The target is a TIGR02391 family protein from Actinomycetes. Its site is mostly helical, with a small nonpolar patch set among charged side chains, and the binder is an antibody Fv. All structures and binding outcomes described here are predicted by computation, and none is measured.

Target sequence: MIELPPRTAPVRRLSFEGLHPAVAEASADLFADGHFSRAVNEAFKLIEVRVRDLLGSETSGTKLMDEAFGGKAPRLNIPGHEGRSGQDEQTGFHAIFRGAMLGICNPGAHELVVEQDAQEALEYVALASLLHRRLDSSTAES

Starting Fv: VH: QVQLQESGPGLVKPSETLSLTCTVSGGSINVGYVFWTWIRQSPGKGLEWIGHITYNGRTHYNPSLKSRLTISIDTSKTQFSLKLSSVTAADTAIYYCVRRLLIGSKQIWGQGTMVTVSS VL: DIQMTQSPSSLSASVGDRVTITCQASQDIRDDLNWYQQKPGKAPKLLIYDASYLRTGVPSRFSGSGSGTDFTFTISSLQPEDIATYFCQHTGLRYHAFGGGTKVEIK

Computed backbone of the complex, before any changes:
């Protein structure tokens, strides 16, 4: 018996249940208190600090992500398909990590316009969750 | 919930090795977003970060203590530990173990254990 | 080595006064600085992390500001229960350094 997927399978329903534990620990209380922009920022800042720890680096932001995932011999390798597809996955996630630092985790007065939209804030932390899982599975070069 | 408890001798003789264990209960020690941390507090020097270890064994030590200091982690016993060699009276302090997120926003502190270095 | 210079080492103020404590880092530490309150016989309690973020449940009279090398902690209206010693701490990847502390007393 083949079950049909639900028509309204949770495309518009997200929760902290099932997200990466790091995101839940960093952000769930802030989210519950209505501090959505900050909850998003904490989840992404934790990504930055995890990458910094994995590399033992003193850099930050986009420079850190370039150091981690960029170049011909990246220091952190995203597992993926062999060959060109795996190289494209590495290049793609390098760009995603870099863009997240620039556009989402940017310090100063760069607050996200999600303070009144809990659903959009959950979408941001779900992206952070994916990136935390990719870090969990990444392999480091010495 | 996660709780931390320091254990070890309260009295250590000068020149010997101070050895403390932090037992973690109510959660896993195998978490990649946590610093497992030792901090001490003495009447003369206030609060002093000793060092920390991550679940994969990476350590960072206070430079002033580094030559005498070893922090280790035992994931099978859910413990991390501190050894400080060649102690003097200056090492008399309350020693705390601390679980903190790498971003520092969440922290769980042990109760602290007093260690006196005296003949 | 990162050194944190905290001042003053002690102060006395009246209930309702604005209290200001400063920390200076020996080099740029971005916003990687915490503020703690410690009452006698207790472990330190985190009040503010990343220079300016108030921990959930901490009264709003506490605030922090600064980045780089100069940081300020403020109690906007001192209350009797705020009698404690306050510490700043740099929370870097490789270096953690506490300030010397500021003992706050009521006149």
């Amino acid at each position: 018996m083949i079950e049909l997927p639900p028509r309204t399978a949770p495309v518009r329903r997200l929760s902290f249940e099932g997200l990466h534990p790091a995101v839940a620990e960093a952000s769930a209380d802030l989210f519950a208190d209505g501090h959505f922009s900050r909850a998003v920022n904490e989840a992404f800042k934790l990504i930055e600090v995890r990458v910094r720890d994995l590399l033992g680096s003193e850099t930050s932001g986009t420079k850190l992500m370039d150091e981690a995932f960029g170049g011909k011999a990246p220091r952190l390798n995203i597992p993926g398909h062999e060959g060109r597809s795996g190289q494209d996955e590495q290049t793609g996630f390098h760009a995603i990590f870099r863009g997240a630092m620039l556009g989402i985790c940017n310090p100063g007065a760069h607050e996200l316009v999600v303070e009144q939209d809990a659903q959009e804030a959950l979408e941001y932390v779900a992206l952070a969750s994916l990136l935390h899982r990719r870090l969990d599975s990444s392999t480091a070069e010495s | 919930q996660v709780q931390l408890q320091e254990s070890g001798p309260g009295l250590v003789k000068p020149s010997e090795t101070l050895s403390l264990t932090c037992t973690v209960s109510g959660g896993s020690i195998n978490v990649g977003y946590v610093f497992w941390t030792w901090i001490r507090q003495s009447p003369g020097k206030g609060l002093e970060w000793i060092g920390h270890i991550t679940y994969n064994g990476r350590t960072h030590y206070n430079p002033s203590l580094k030559s005498r200091l070893t922090i280790s982690i035992d994931t099978s016993k859910t413990q991390f530990s501190l050894k400080l060699s060649s102690v003097t009276a200056a090492d008399t302090a309350i020693y705390y173990c601390v679980r903190r997120l790498l971003i520092g926003s969440k922290q769980i502190w042990g109760q602290g254990t007093m260690v006196t270095v005296s003949s | 080595d990162i050194q944190m210079t905290q001042s003053p080492s002690s102060l006395s103020a009246s209930v309702g006064d604005r209290v200001t404590i400063t920390c200076q880092a020996s080099q740029d530490i971005r916003d990687d600085l915490n503020w703690y309150q410690q009452k006698p016989g207790k472990a330190p309690k985190l009040l503010i992390y990343d220079a300016s973020y108030l921990r959930t449940g901490v009264p709003s009279r506490f605030s922090g500001s600064g980045s780089g090398t100069d940081f300020t902690f403020t109690i906007s209206s001192l209350q009797p229960e705020d009698i404690a010693t306050y510490f700043c701490q740099h929370t870097g990847l490789r270096y953690h350094a506490f300030g010397g502390g500021t003992k706050v007393e009521i006149k």

Residues are numbered sequentially along each chain, not by an antibody scheme. Binder residues are marked heavy or light, and unmarked residues belong to the target.

P21, A22, L46 and V49 supply the nonpolar surface. Around them lie acidic E25, D29, E42, D53 and E58, and basic R38, K45, R50 and R52. In the starting complex, heavy Y33, L102 and I103 cover the nonpolar residues, while heavy R99 and K106 form salt bridges with E25 and D29. The light chain reaches R38, E42, K45 and the loop bearing E58. Each mutant is made from, and compared with, the best design so far, called the parent sequence.

## Heavy Y33L/T54L

Heavy Y33L/T54L is predicted to diminish binding sharply. In the parent, heavy Y33 of CDR-H1 rests against H20, P21, A22, L46 and R50, whereas heavy T54 of CDR-H2 only grazes D53. The mutant cannot be placed reliably, so its contacts are unknown. Loss of the broad aromatic ring is the likelier cause, although the two mutations are not separated.

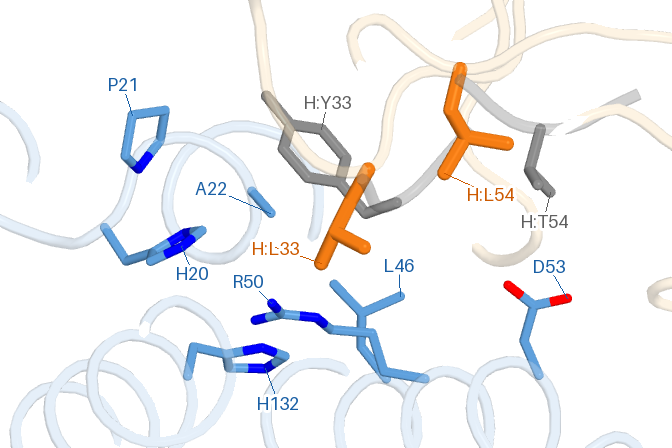
Heavy Y33L/T54L near H20, P21, A22, L46, R50 and D53, with old side chains gray, new ones orange and target residues blue. Only one of the repeated predictions is pictured each time, with dashes for its possible hydrogen bonds; the text follows the consensus of the predictions, so the two can differ.

## Light Y49G

Light Y49G leaves predicted affinity about the same. This framework tyrosine hydrogen-bonds to R38 and E42 and leans on the latter, while glycine makes no lasting contact. A salt bridge appears between light D32 and K45 and may offset the loss. The parent sequence is kept.

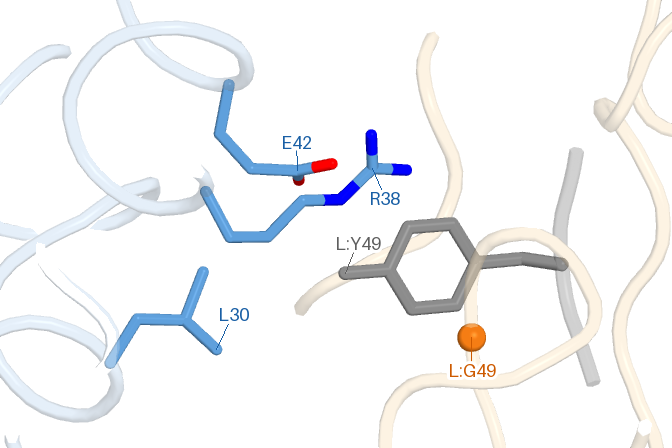
Light Y49G beside L30, R38 and E42.

## Heavy Y33L/light D31N

With heavy Y33L/light D31N, the Fv is much less likely to bind, by the model. Light D31 in CDR-L1 has only a glancing contact with K45 to lose, and again no dependable complex emerges. The shared mutation points to the packing of heavy Y33 as the important loss.

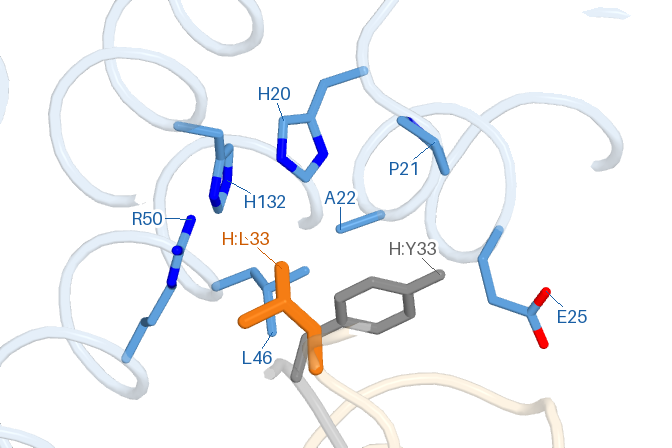
Heavy Y33L among H20, P21, A22, E25, L46 and R50.

## Light D32E/D50E

Lengthening two acidic side chains, in light D32E/D50E, makes no clear difference to predicted binding. Light position 32 in CDR-L1 has no steady contact either way. In CDR-L2, light E50 keeps the aspartate's salt bridge to K45 and adds one to R38, but remains near the like charge of E42, which may limit the benefit. The backbone of heavy G32 also gains a hydrogen bond to R50. Neither mutation is retained.

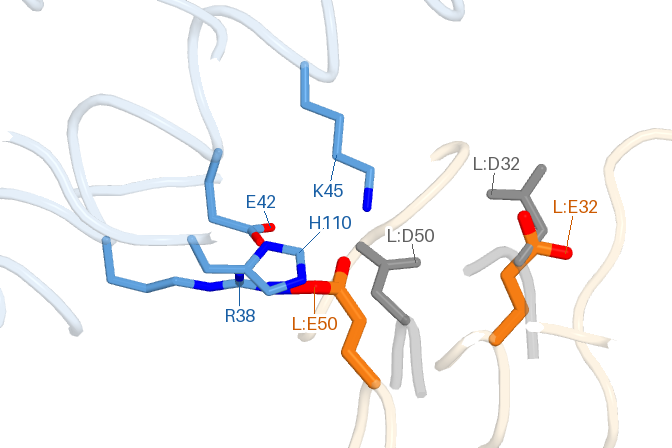
Light D32E/D50E with R38, E42 and K45.

## Heavy F35L/light D31G

Heavy F35L/light D31G is predicted to stabilize the complex. Heavy F35 in CDR-H1 just brushes D53, as light D31 does K45, and neither smaller replacement holds a contact. Elsewhere, heavy Y33 gains a hydrogen bond to E25, and light R94 loses one to the G56 backbone. The loops may settle differently, but the contacts do not clearly explain the gain. Both mutations enter the parent sequence.

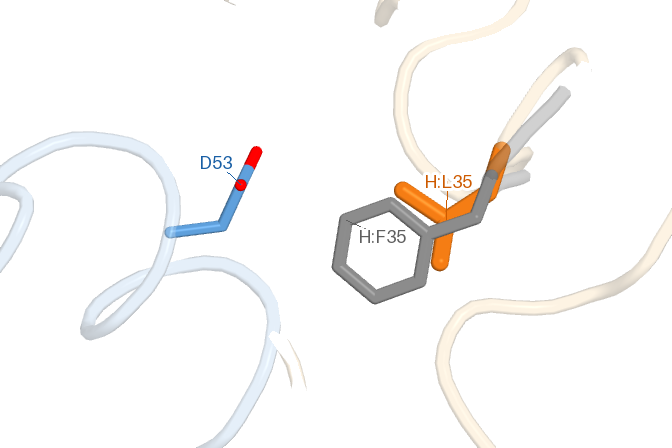
Heavy F35L near D53.

## Heavy G32D

Predicted affinity decreases steeply with heavy G32D. The glycine, in CDR-H1, hydrogen-bonds to R50 through its backbone. Aspartate forms a salt bridge with that arginine but also approaches D136. Repulsion may outweigh the new ion pair, or the loop may need glycine's backbone freedom next to heavy Y33.

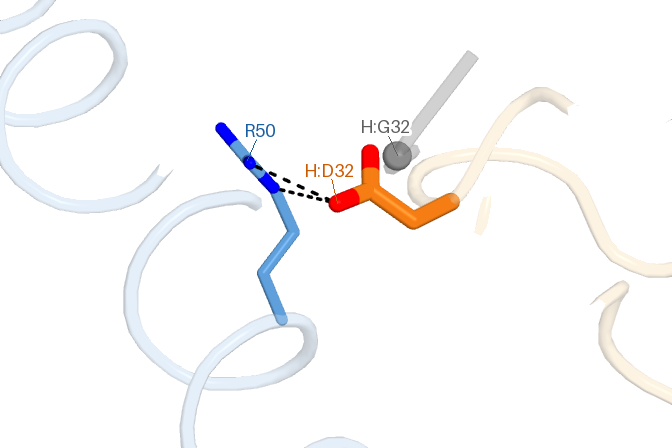
Heavy G32D beside R50.

## Heavy R99N/L102Y

The CDR-H3 mutant heavy R99N/L102Y is predicted to destabilize the complex severely. In the parent, heavy R99 pairs with E25 and heavy L102 lies against L46, V49 and R50. Asparagine gives up the charge, and tyrosine may be too bulky for the leucine's place. Both explanations are tentative, since the model finds no trustworthy arrangement for this mutant.

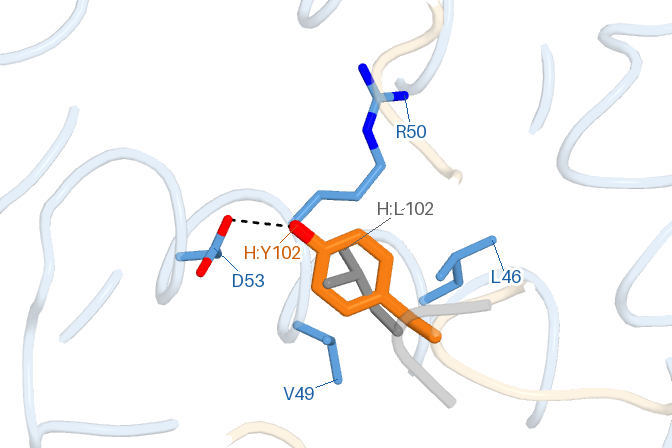
Heavy L102Y with L46, V49, R50 and D53.

## Heavy T54N/S105R

Heavy T54N/S105R is predicted to boost binding. Where threonine scarcely reaches D53, heavy N54 lies against it and forms a hydrogen bond. In CDR-H3, heavy S105 has no steady partner, but arginine bridges to D29 and E42, hydrogen-bonds to the A26 backbone and rests on L30. Its long aliphatic stem and charged tip suit this mixed surface. Heavy K106 also gains a hydrogen bond to the E25 backbone. Either mutation could contribute, and both are carried forward.

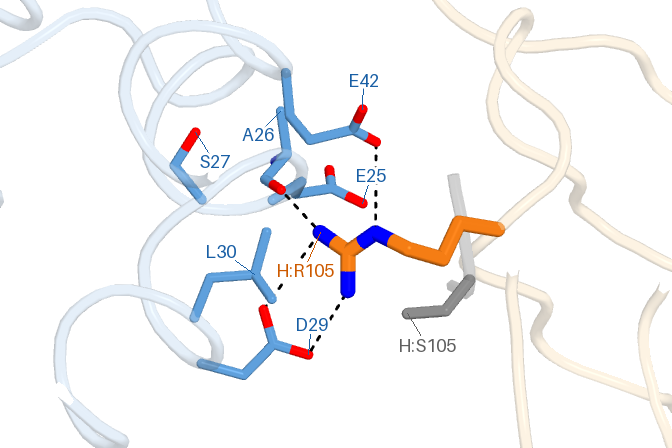
Heavy S105R among A26, D29, L30 and E42.

## Heavy R99S/I103R

By the model, heavy R99S/I103R is less likely to bind than its parent. Serine abandons the salt bridge to E25, although heavy K106 picks one up. Heavy I103 in CDR-H3 touches E42, K45, L46 and V49; arginine there pairs with E42, but leaves L46 and brings positive charge close to K45. Heavy Y33 also loses its E25 hydrogen bond and L46 contact. The new ion pairs apparently fail to repay these costs.

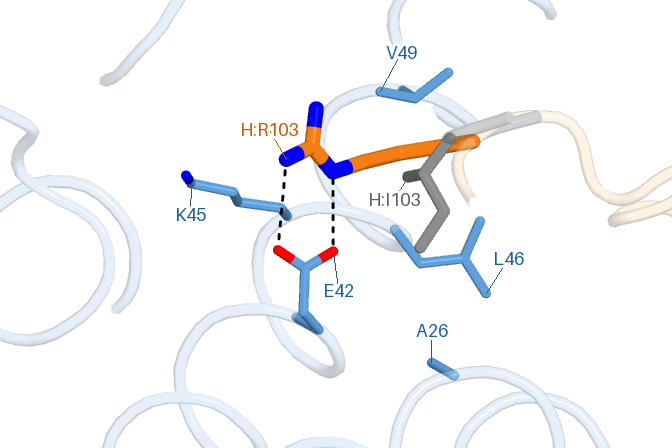
Heavy I103R with E42, K45, L46 and V49.

## Heavy Y33L/light R30N

Heavy Y33L/light R30N brings a large decrease in predicted affinity. Leucine keeps contact with A22 and R50 but gives up H20, P21, E25 and L46, and the hydrogen bond from heavy G32 to R50 disappears. Light position 30 in CDR-L1 has no stable contact before or after, so the missing tyrosine is again the probable cause.

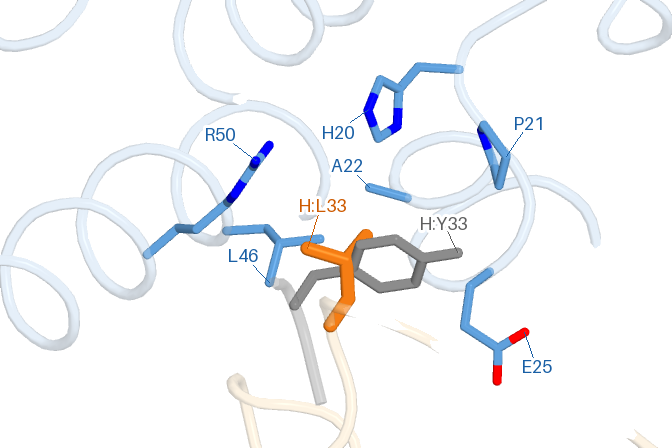
Heavy Y33L beside H20, P21, A22, E25, L46 and R50.

## Heavy N54D/light L93F

The mutant heavy N54D/light L93F is predicted to diminish binding. Aspartate has nearly the shape of asparagine, but replaces a hydrogen bond to D53 with an encounter between negative charges. In CDR-L3, light F93 keeps the leucine's contacts with R52 and D53 and loses V49. The hydrogen bond from heavy Y33 to E25 also goes. Repulsion is a plausible cause, though the phenylalanine may share the blame.

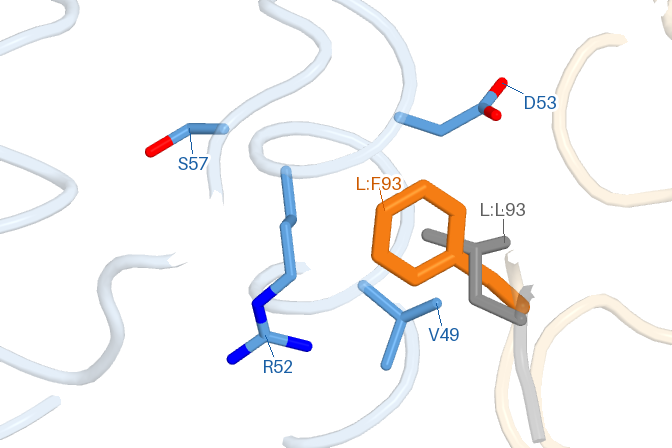
Light L93F near V49, R52 and D53.

## Heavy L102Y/light L93H

Combining heavy L102Y/light L93H is predicted to destabilize the complex greatly. The tyrosine keeps the leucine's partners, adds L46 and hydrogen-bonds to D53, while light H93 leaves V49, R52 and D53 to bond with E58. Meanwhile, heavy Y33 loses L46 and R50, and heavy H52 replaces heavy N54 in bonding to D53. The larger ring may make its contacts at its neighbours' expense, though the histidine's effect cannot be separated out.

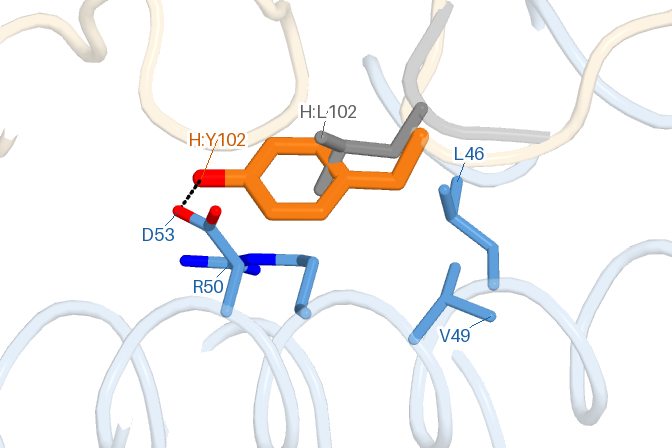
Heavy L102Y beside L46, V49, R50 and D53.

## Heavy Y33T/N54T

Predicted affinity decreases with heavy Y33T/N54T. Heavy T33 reaches only A22 and R50, a fraction of the tyrosine's footprint, and heavy T54 lets go of D53. Threonine seems too short for either role. New salt bridges from heavy R58 to D53 and from light D50 to K45 may soften the loss.

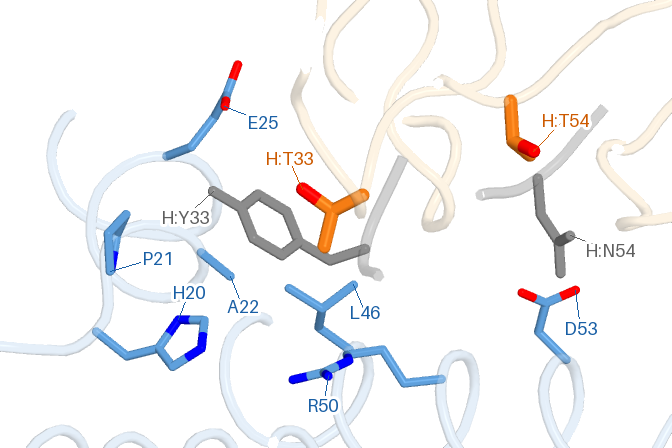
Heavy Y33T/N54T with H20, A22, E25, L46, R50 and D53.

## Heavy Y55R/light Y53I

Modelled binding is essentially unchanged by heavy Y55R/light Y53I. In CDR-H2, heavy Y55 rests on the target's L54, whereas arginine sits near the like charge of R50. In CDR-L2, light Y53 lies against R38, while isoleucine merely skims H35 and R38. Neither tyrosine appears essential, and the parent sequence stands.

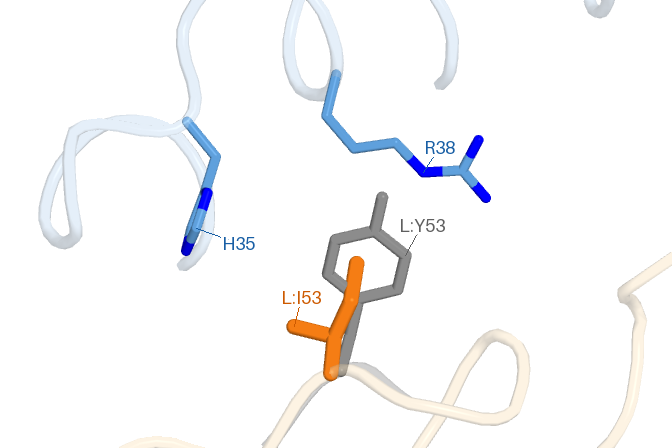
Light Y53I near H35 and R38.

## Heavy Y33Q/L102M

Heavy Y33Q/L102M makes the Fv less likely to bind, according to the model. Glutamine preserves the hydrogen bond to E25 and the contacts with A22 and L46, but loses H20, P21 and R50. Methionine touches V49, R50 and D53 just as leucine does, though heavy I103 slips off V49. The pattern suggests that a hydrogen bond cannot substitute for the ring's broad surface.

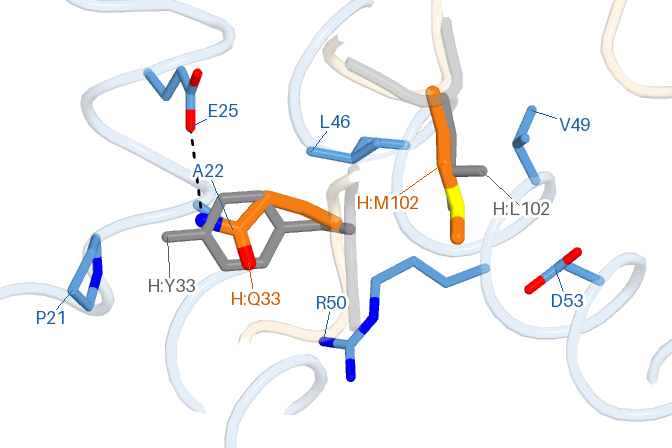
Heavy Y33Q/L102M among A22, E25, L46, V49, R50 and D53.

## Heavy K106R/light Y49F

Heavy K106R/light Y49F is roughly neutral for predicted affinity. In CDR-H3, arginine rests on E25 without the lysine's hydrogen bond to that residue's backbone or its salt bridge to D29. Heavy R105 also loses its bridge to D29, but gains packing against E42. Light F49 keeps the tyrosine's current contact with L30 and adds D29. Added packing may balance the lost polar bonds, and neither mutation is adopted.

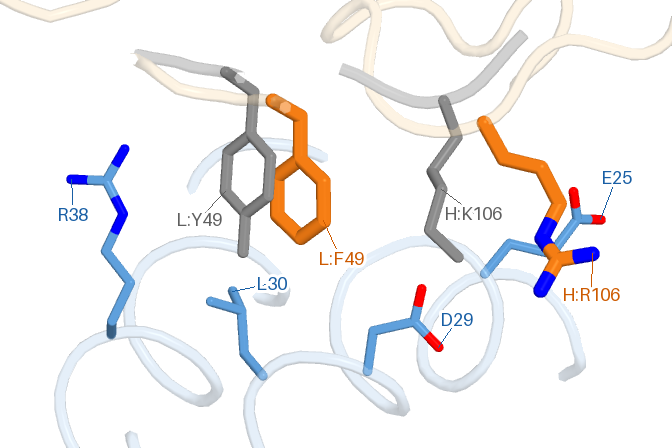
Heavy K106R/light Y49F with E25, D29, L30 and R38.

## Heavy I103T

Predicted affinity increases with heavy I103T. Threonine keeps the isoleucine's contacts with K45 and L46 and releases E42 and V49. Around it, heavy L101 now packs against L46, heavy R105 against E42 and heavy K106 against E25. In exchange, heavy R105 loses its salt bridge to E42, and heavy Y33 loses its E25 hydrogen bond and R50 contact. A smaller, more polar branched residue may let CDR-H3 seat better beside the charged side chains. The mutation is kept.

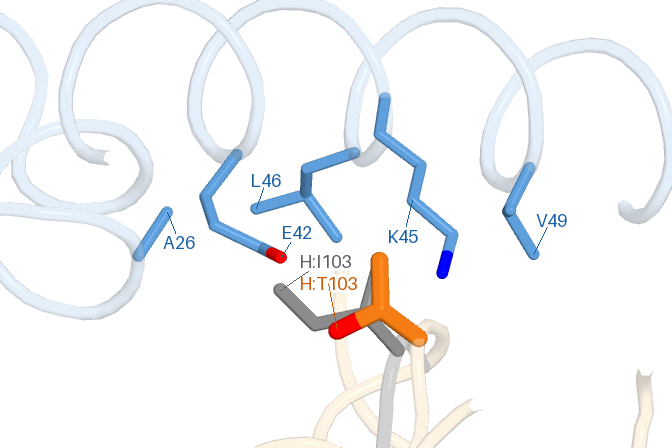
Heavy I103T beside E42, K45, L46 and V49.

## What the target favors

The best design carries heavy F35L/T54N/I103T/S105R and light D31G. By the model it is far more likely to bind than the starting Fv, and its interface is predicted with confidence.

Final Fv: VH: QVQLQESGPGLVKPSETLSLTCTVSGGSINVGYVLWTWIRQSPGKGLEWIGHINYNGRTHYNPSLKSRLTISIDTSKTQFSLKLSSVTAADTAIYYCVRRLLTGRKQIWGQGTMVTVSS VL: DIQMTQSPSSLSASVGDRVTITCQASQDIRGDLNWYQQKPGKAPKLLIYDASYLRTGVPSRFSGSGSGTDFTFTISSLQPEDIATYFCQHTGLRYHAFGGGTKVEIK

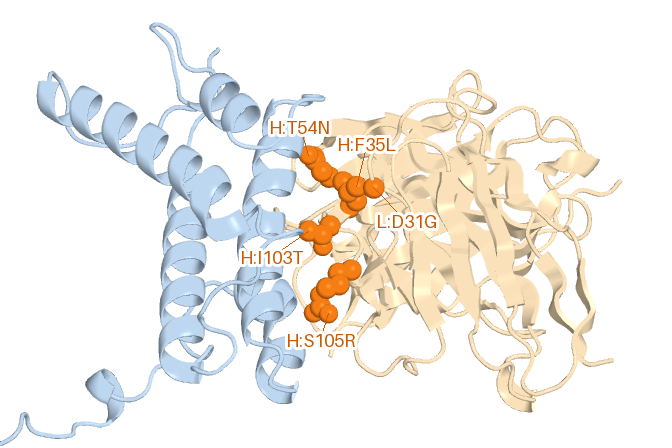
The whole final complex, with the target pale blue, the binder pale orange and side chains that differ from the start as orange spheres.

The predictions favor tyrosine at heavy 33, spread over H20, A22, E25 and L46. Every mutant with leucine, threonine or glutamine there fares worse, though each carries a second mutation. Along the helix from K45 to D53, they favor leucine at heavy 102 and light 93, and a compact threonine at heavy 103, the only gain traced to a single mutation.

The acidic surface of E25, D29 and E42 is matched by positive side chains at heavy 99, 105 and 106, and D53 by a neutral hydrogen-bonding amide at heavy 54. The smaller residues at heavy 35 and light 31 appear to help as a pair, without direct contact. Light 49, 50 and 53 and heavy 55 tolerate the substitutions tried.

The predictions disfavor aspartate in place of heavy G32 and, on the evidence of paired mutations, tyrosine at heavy 102, loss of arginine at heavy 99, an acid at heavy 54 and arginine at heavy 103. Because acids and bases lie so close together on this target, a new salt bridge is most promising where it avoids a like charge and leaves the central packing in place.